Step log for a nanobody modelled against DsrB

The target was protein DsrB from Rouxiella badensis; the sequence used may be one domain of it.

Target sequence: MGQIMKVNDLVTVKTDGGVRREGTVLEVETFYEGVMYLVALEDYPAGIWFFNESQSKDGTFVEPRDA

Starting nanobody, the first reference, numbered sequentially along the chain: QVQLVESGGGLVQAGGSLRLSCAVSGRTSSVGNVGWFRQAPGKEREFVAGILWDGGLTYVADSAKGRFTISRDNAKNSVYLQMDSLKPEDTALYYCAASSLLLLGGLHRARFYDYWGQGTQVTVSS

This is the structural model for those sequences.
């Protein structure tokens, strides 16, 4: 299920609280190592960057909301 | 532009505690987050913990979760790594690093950090 998300997609993000937070994709940057997403959160409307590695070592940080 | 200086390393017995400090100076208004990395001899540099500069969100690597806490003093331009229940496996040179971006997840890639400190040695004896 390693599809690339797009600007305006609704997602969840992995944070240090154990519960994934809901957000909206603002920007997508593609690298050979993976895909970097700027994700707007309720308290960070300008966004926080998260990185999904192509060959995951730490799991998937950004996922589609229905995942 | 941004300078980082680590302190607080040293020799400690297993089960003990240390508190590392990262003093951040220069154009601190350009700092988005600060992270701690470590590197043991013969190993690749490894992410330990990160904190957004406003202190709002943190992330601690699984190998340190429950034992290490990252924080920032509201009144100071310093970031702290409180290390409890230390193990010999925690022995490494510990670096603080800063990025102009708000980076939280997947931050174990050193390429996303613009400024680096010189490192402080932590040695945990058995």
């Amino acid at each position: 299920m390693g599809q690339i998300m797009k600007v305006n997609d609704l997602v969840t993000v992995k944070t240090d609280g154990g519960v994934r937070r809901e957000g909206t994709v603002l920007e997508v940057e593609t690298f050979y190592e993976g895909v970097m997403y700027l994700v707007a959160l309720e308290d960070y409307p300008a966004g926080i960057w998260f990185f999904n590695e192509s060959q995951s070592k730490d799991g998937t940080f950004v996922e589609p909301r229905d995942a | 532009q941004v300078q980082l200086v680590e302190s607080g390393g040293g020799l400690v017995q297993a089960g003990g505690s240390l508190r590392l400090s990262c003093a951040v100076s220069g154009r601190t208004s350009s700092v988005g987050n600060v992270g701690w990395f470590r590197q043991a001899p013969g190993k690749e540099r490894e992410f330990v913990a990160g904190i957004l500069w406003d202190g709002g969100l943190t992330y601690v690597a699984d190998s340190a979760k429950g034992r290490f806490t990252i924080s920032r003093d509201n009144a100071k331009n310093s970031v702290y790594l409180q290390m409890d229940s230390l193990k010999p496996e925690d022995t490494a040179l510990y670096y603080c690093a800063a990025s102009s971006l708000l980076l939280l997840g997947g931050l174990h890639r050193a390429r996303f950090y613009d400024y680096w400190g010189q490192g402080t040695q932590v040695t945990v004896s058995s």

Every structure and every binding effect below was computed from modelled interfaces; none was measured in a laboratory.

The first step tried p.Arg109Lys in CDR3. Predicted binding was essentially unchanged, so the reference stayed as it was. Arg109 had packed on the target's Glu33 and Phe51 and formed a salt bridge with its Glu53. Lys109 kept all of these contacts. Both side chains are long and positively charged, which probably explains the even result.

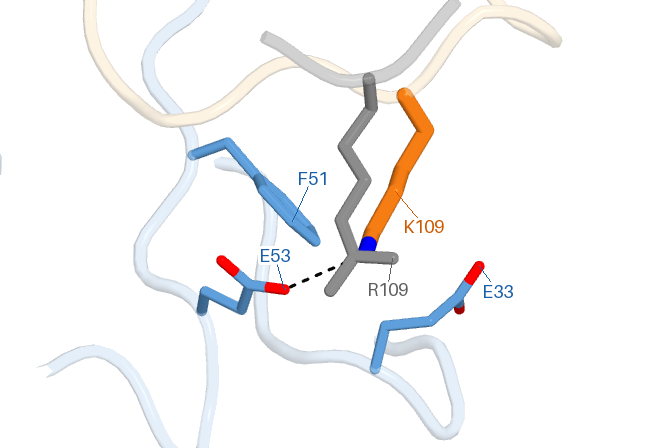
Close-up of p.Arg109Lys with the target's Glu33, Phe51 and Glu53; the old side chain is gray, the new one orange and the target's residues blue. In every panel, a dashed line is a polar contact in that particular model; the text follows the consensus of the predictions, so the two can differ.

The next step took p.Arg111Gly, also in CDR3. It came out level with the reference in the prediction and was not carried forward. Arg111 had packed on the target's Phe31 and paired with the acidic Glu33, while Gly111 made no lasting contact. The binder's Arg109, however, picked up a salt bridge with Glu33. That replacement of one positive charge by another may be why the loss cost so little.

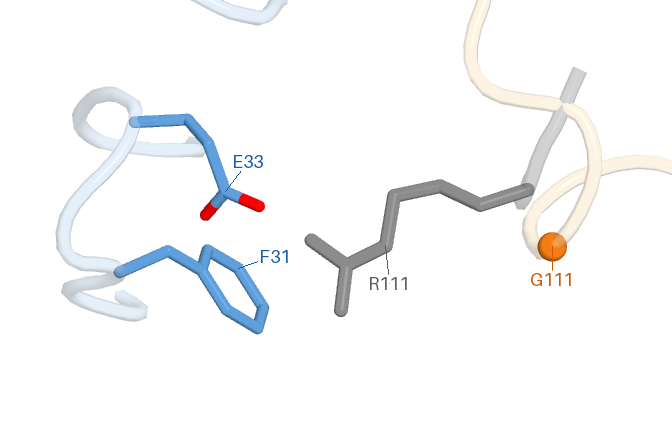
Close-up of p.Arg111Gly with the target's Phe31 and Glu33.

The mutation p.Leu107Gly followed, further back in the same loop. The modelled interaction got stronger, and this design became the reference. Leu107 had made no steady contact with the target, so removing its greasy side chain probably gave up little there. Gly107 formed a hydrogen bond from its backbone to the target's Glu53, and the binder's Tyr59 gained a hydrogen bond to the target's Asp58 and packed against it.

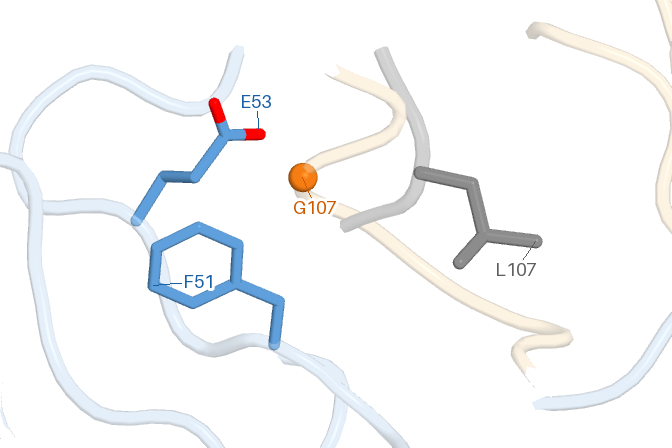
Close-up of p.Leu107Gly with the target's Phe51 and Glu53, the old binder laid onto the new pose.

At position 102, in the first half of CDR3, the mutation was p.Leu102Lys. It was predicted to strengthen binding and became the reference. Leu102 had packed on the target's Tyr44 and shared a backbone-to-backbone hydrogen bond with Trp49. Lys102 kept the backbone bond but not the packing, and Arg109 no longer packed on Glu33. The contacts show losses only, so they don't account for the gain; one inference is that a charged, water-loving side chain suits a spot where little is buried.

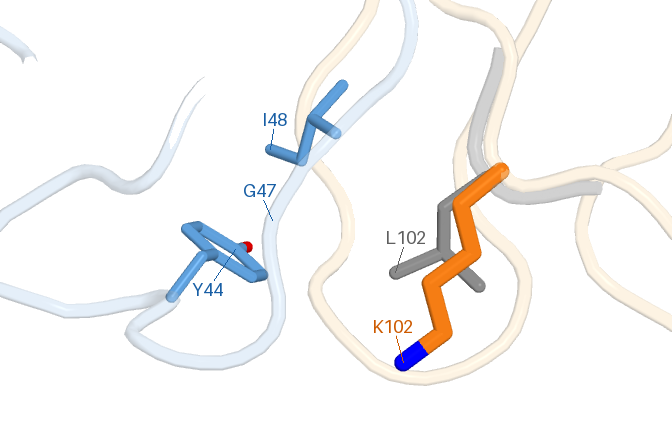
Close-up of p.Leu102Lys with the target's Tyr44, Gly47 and Ile48.

In CDR2, the step was p.Leu57Ile. The modelled interaction got weaker, and the reference stood. Ile57 still packed on the target's Tyr44, as Leu57 had. Elsewhere the binder lost three contacts: Asp62 with the target's Asp58, the Lys65 salt bridge with Asp16, and Leu104 with Phe50. Leucine and isoleucine are equally greasy and equal in size, so the difference probably lies in side-chain shape.

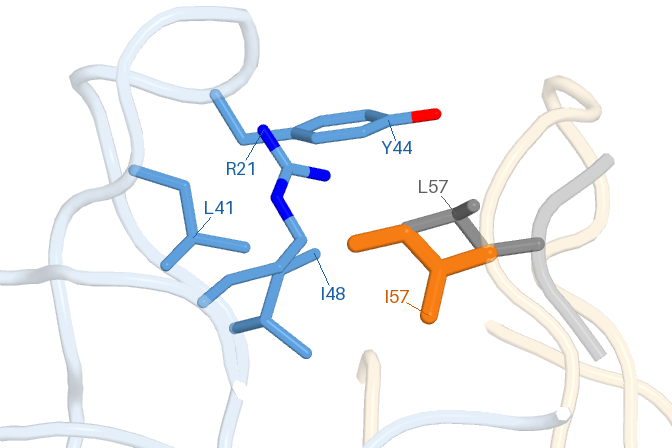
Close-up of p.Leu57Ile with the target's Arg21, Leu41, Tyr44 and Ile48.

Two residues along, p.Tyr59Arg was tried. It was predicted to weaken binding and was dropped. Tyr59 had bonded to the target's Asp16 through its backbone, formed a hydrogen bond to Asp58, and packed on Asp58 and Phe61. Arg59 kept the backbone bond, packed on Asp16 and Phe61, and gained a salt bridge with Asp58. Still, the binder's Thr58 lost its hydrogen bond to Asp16, and Asp62 lost its packing on Asp58. The new charge pair apparently did not make up for losing the aromatic ring.

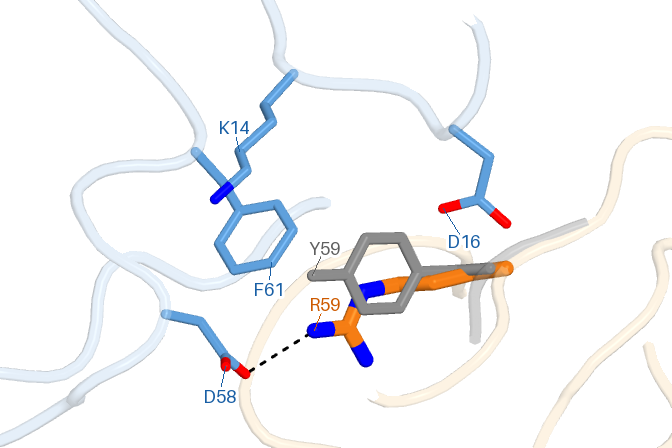
Close-up of p.Tyr59Arg with the target's Lys14, Asp16, Asp58 and Phe61.

Position 57 came up again with p.Leu57Met. Predicted binding was weaker than the reference's, which therefore remained in place. Met57 reached more of the target than Leu57, packing on Thr15 and Leu41 as well as Tyr44. Tyr59 gained packing on Asp16 but lost its hydrogen bond to Asp58. More contact did not mean a better design here; the longer, more flexible methionine perhaps fits this spot less neatly than leucine.

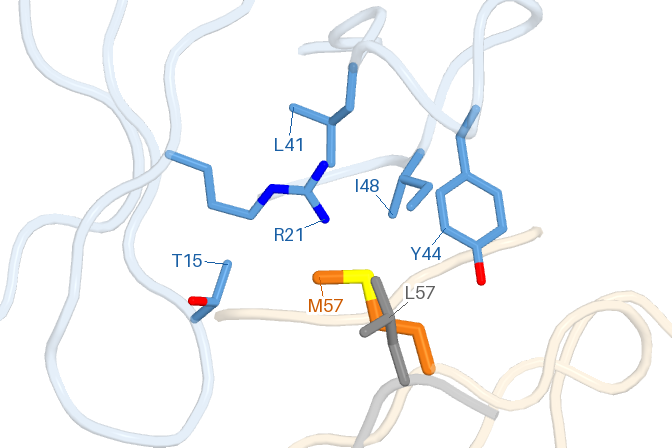
Close-up of p.Leu57Met with the target's Thr15, Arg21, Leu41, Tyr44 and Ile48.

The mutation p.Leu52Arg, at the start of CDR2, weakened the modelled interaction greatly, and the reference did not change. Leu52 had packed on the target's Tyr44 and Ile48. With Arg52 the model could not settle on a reliable arrangement, so no replacement contacts can be read. A positive charge placed against this largely greasy patch is the likely problem.

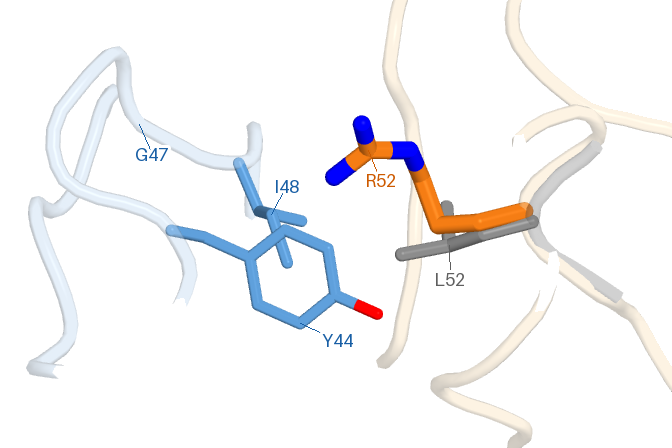
Close-up of p.Leu52Arg with the target's Tyr44, Gly47 and Ile48.

The lysine at 102 was then exchanged in p.Lys102Tyr. This was predicted to weaken binding, and Lys102 was kept. Tyr102 held the same backbone-to-backbone bond with the target's Trp49. Asp54 even gained a backbone hydrogen bond to Tyr44, and Arg109 a salt bridge with Glu33. These contacts don't explain the drop, though it fits the idea that this position favors a charged side chain over a bulky aromatic one.

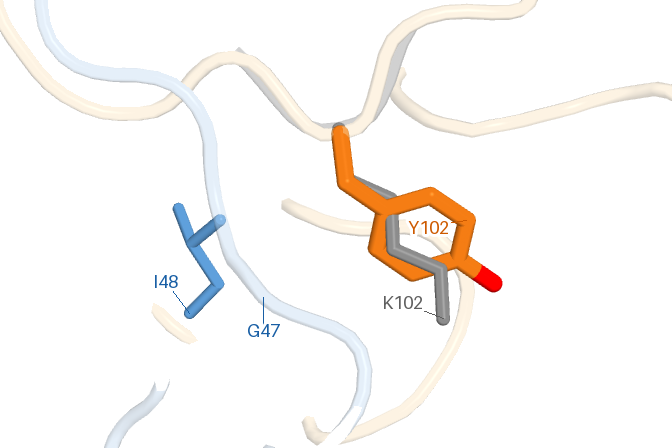
Close-up of p.Lys102Tyr with the target's Gly47 and Ile48.

Next in CDR3 was p.Gly106Asp. The modelled interaction got stronger, and Asp106 entered the reference. Gly106 had only grazed the target's Phe51, Glu53 and Phe61, whereas Asp106 packed on Phe61. Asp54 gained a hydrogen bond to Tyr44, Tyr59 packed on Asp16, and Lys102 packed on Tyr44. Against that, Tyr59 lost its hydrogen bond to Asp58, Asp62 its packing there, and Gly105 its backbone bond with Phe51. With gains and losses so mixed, the added side chain's hold on Phe61 is only a possible reason.

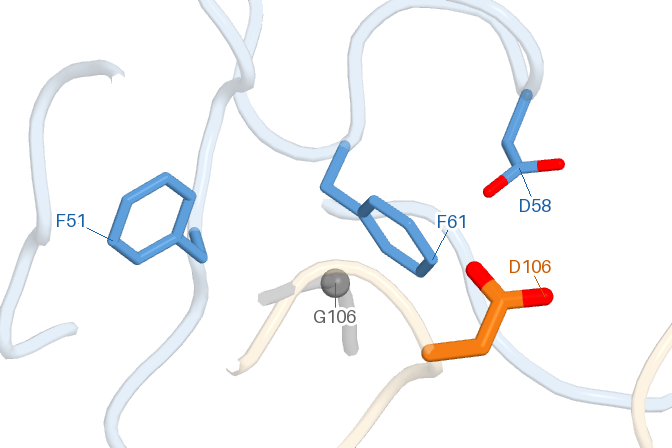
Close-up of p.Gly106Asp with the target's Phe51, Asp58 and Phe61.

With p.Leu104Phe, predicted binding fell sharply, and the mutation was left out. Leu104 had packed on the target's Phe50 and shared a backbone-to-backbone bond with Trp49. Phe104 kept both and also packed on Thr15, Asp16 and Phe61. Around it, though, Asp54 lost its hydrogen bond to Tyr44, Thr58 its bond to Asp16, and Tyr59 its packing on Thr15. The larger ring probably crowds its neighbors.

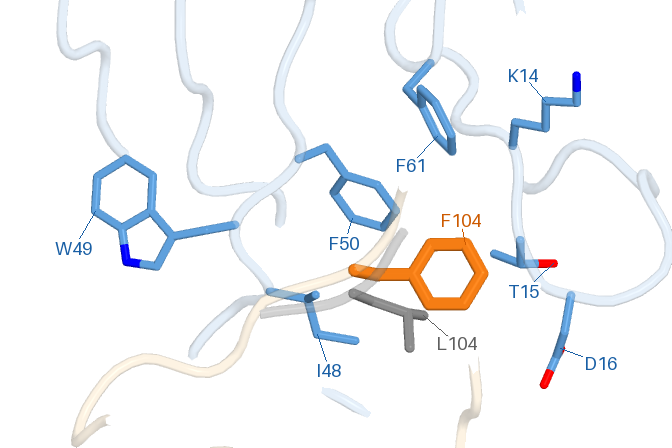
Close-up of p.Leu104Phe with the target's Lys14, Thr15, Asp16, Ile48, Trp49, Phe50 and Phe61.

Position 109 returned with p.Arg109Pro. This was predicted to strengthen binding, and Pro109 joined the reference. Arg109 had packed on the target's Glu33 and held a salt bridge with Glu53. Pro109 gave up the salt bridge but packed on both Glu33 and Phe51, while Lys102 lost its packing on Tyr44. A compact, nonpolar side chain may suit the aromatic Phe51 better than a long charged one.

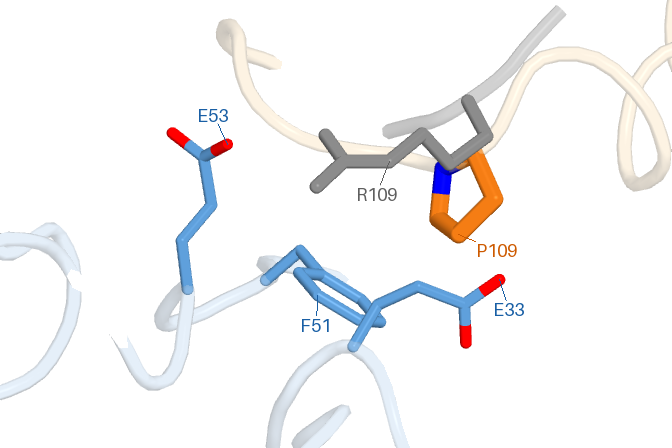
Close-up of p.Arg109Pro with the target's Glu33, Phe51 and Glu53.

Near the end of CDR3, p.Phe112Trp made the modelled interaction much weaker, so Phe112 stayed. Both side chains packed on the target's Phe31, Met36 and Phe51. What disappeared was the work of the binder's His108: its packing on Met36 and Trp49 and its side-chain hydrogen bond to the backbone of Trp49. Tryptophan is bulkier than phenylalanine and may have pushed the loop out of place.

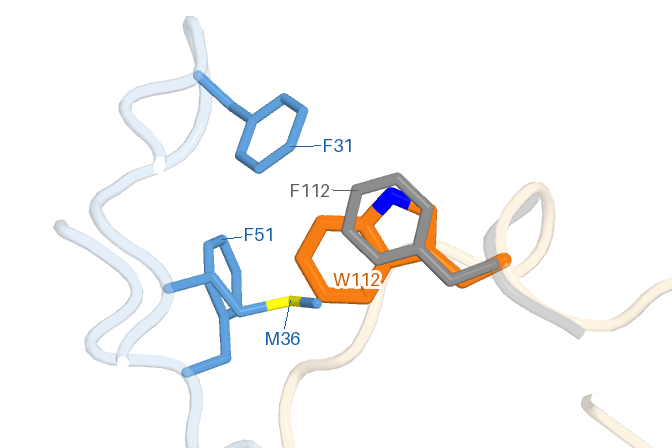
Close-up of p.Phe112Trp with the target's Phe31, Met36 and Phe51.

Back in CDR2, p.Tyr59Val was also predicted to weaken binding greatly and was not kept. In the reference, Tyr59 formed a hydrogen bond to the target's Lys14, packed on Lys14, Thr15, Asp16 and Phe61, and bonded to Asp16 through its backbone. Val59 kept only that backbone bond, and His108 lost its contacts with Met36 and Trp49. Valine is probably too small, and lacks the polar group, to do tyrosine's job.

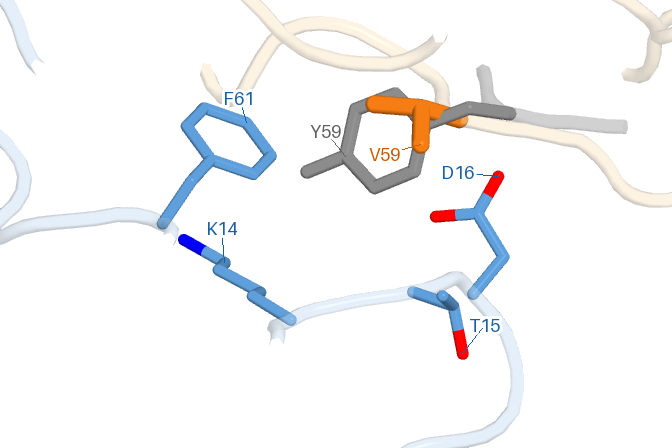
Close-up of p.Tyr59Val with the target's Lys14, Thr15, Asp16 and Phe61.

The opposite charge was tested at position 52 with p.Leu52Glu. The result was again a much weaker modelled interaction, and the reference held. Leu52's packing on the target's Tyr44 and Ile48 shrank to a faint touch on Tyr44. Tyr59 lost its hydrogen bond to Lys14, and His108 lost its contacts with Trp49. Since either charge did badly here, the trouble is probably charge itself in a greasy spot, not its sign.

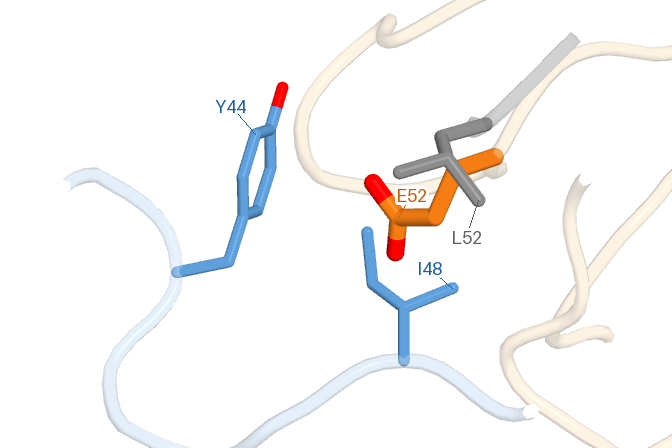
Close-up of p.Leu52Glu with the target's Tyr44 and Ile48.

The step at 106 was p.Asp106Ser. It was predicted to weaken binding, so Asp106 remained. Ser106 still packed on the target's Phe61 and added a hydrogen bond to Asp58. Tyr59 also gained a hydrogen bond to Asp58, and Asp62 both a backbone bond to it and packing. The contacts therefore point the other way from the result; the lost negative charge may matter, but nothing in them shows how.

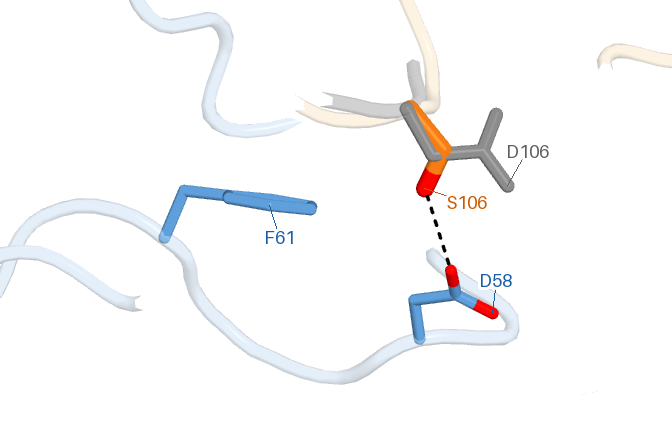
Close-up of p.Asp106Ser with the target's Asp58 and Phe61.

The best design overall was thus the reference carrying p.Leu102Lys + p.Gly106Asp + p.Leu107Gly + p.Arg109Pro, with predicted binding far stronger than the starting nanobody's.

Final sequence: QVQLVESGGGLVQAGGSLRLSCAVSGRTSSVGNVGWFRQAPGKEREFVAGILWDGGLTYVADSAKGRFTISRDNAKNSVYLQMDSLKPEDTALYYCAASSLKLLGDGHPARFYDYWGQGTQVTVSS

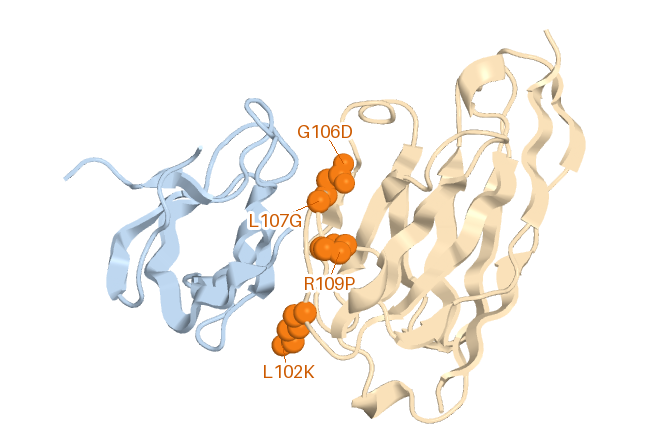
The whole final complex, target pale blue and binder pale orange, with the side chains that differ from the start as orange spheres.

Taken together, the predictions favor a binder that meets this target with a greasy and aromatic core. Position 52 wants an uncharged, greasy side chain against Tyr44 and Ile48, and leucine at 57 did better than isoleucine or methionine. Position 59 wants tyrosine, whose ring and polar group serve the patch formed by Lys14, Thr15, Asp16 and Phe61; neither a charged nor a small greasy substitute matched it. In CDR3, leucine at 104 and phenylalanine at 112 fill their places on Phe50 and on Phe31, Met36 and Phe51, and a larger ring at either is best avoided.

Around that core, the loop tolerated or rewarded change. Lysine was favored over leucine and tyrosine at 102, aspartate over glycine and serine at 106, and glycine over leucine at 107, although the contacts explain these preferences only in part. At 109, compact proline beat arginine, and lysine merely equalled arginine. Arg111 pairs with Glu33 in the final model, but glycine there cost nothing in the starting design, so its importance remains open. The backbone bonds to Trp49 and Asp16 recur in the modelled interfaces and seem worth preserving. A final caution is that added contacts often came with weaker predicted binding, so a new contact is a poor guide unless the neighboring ones survive.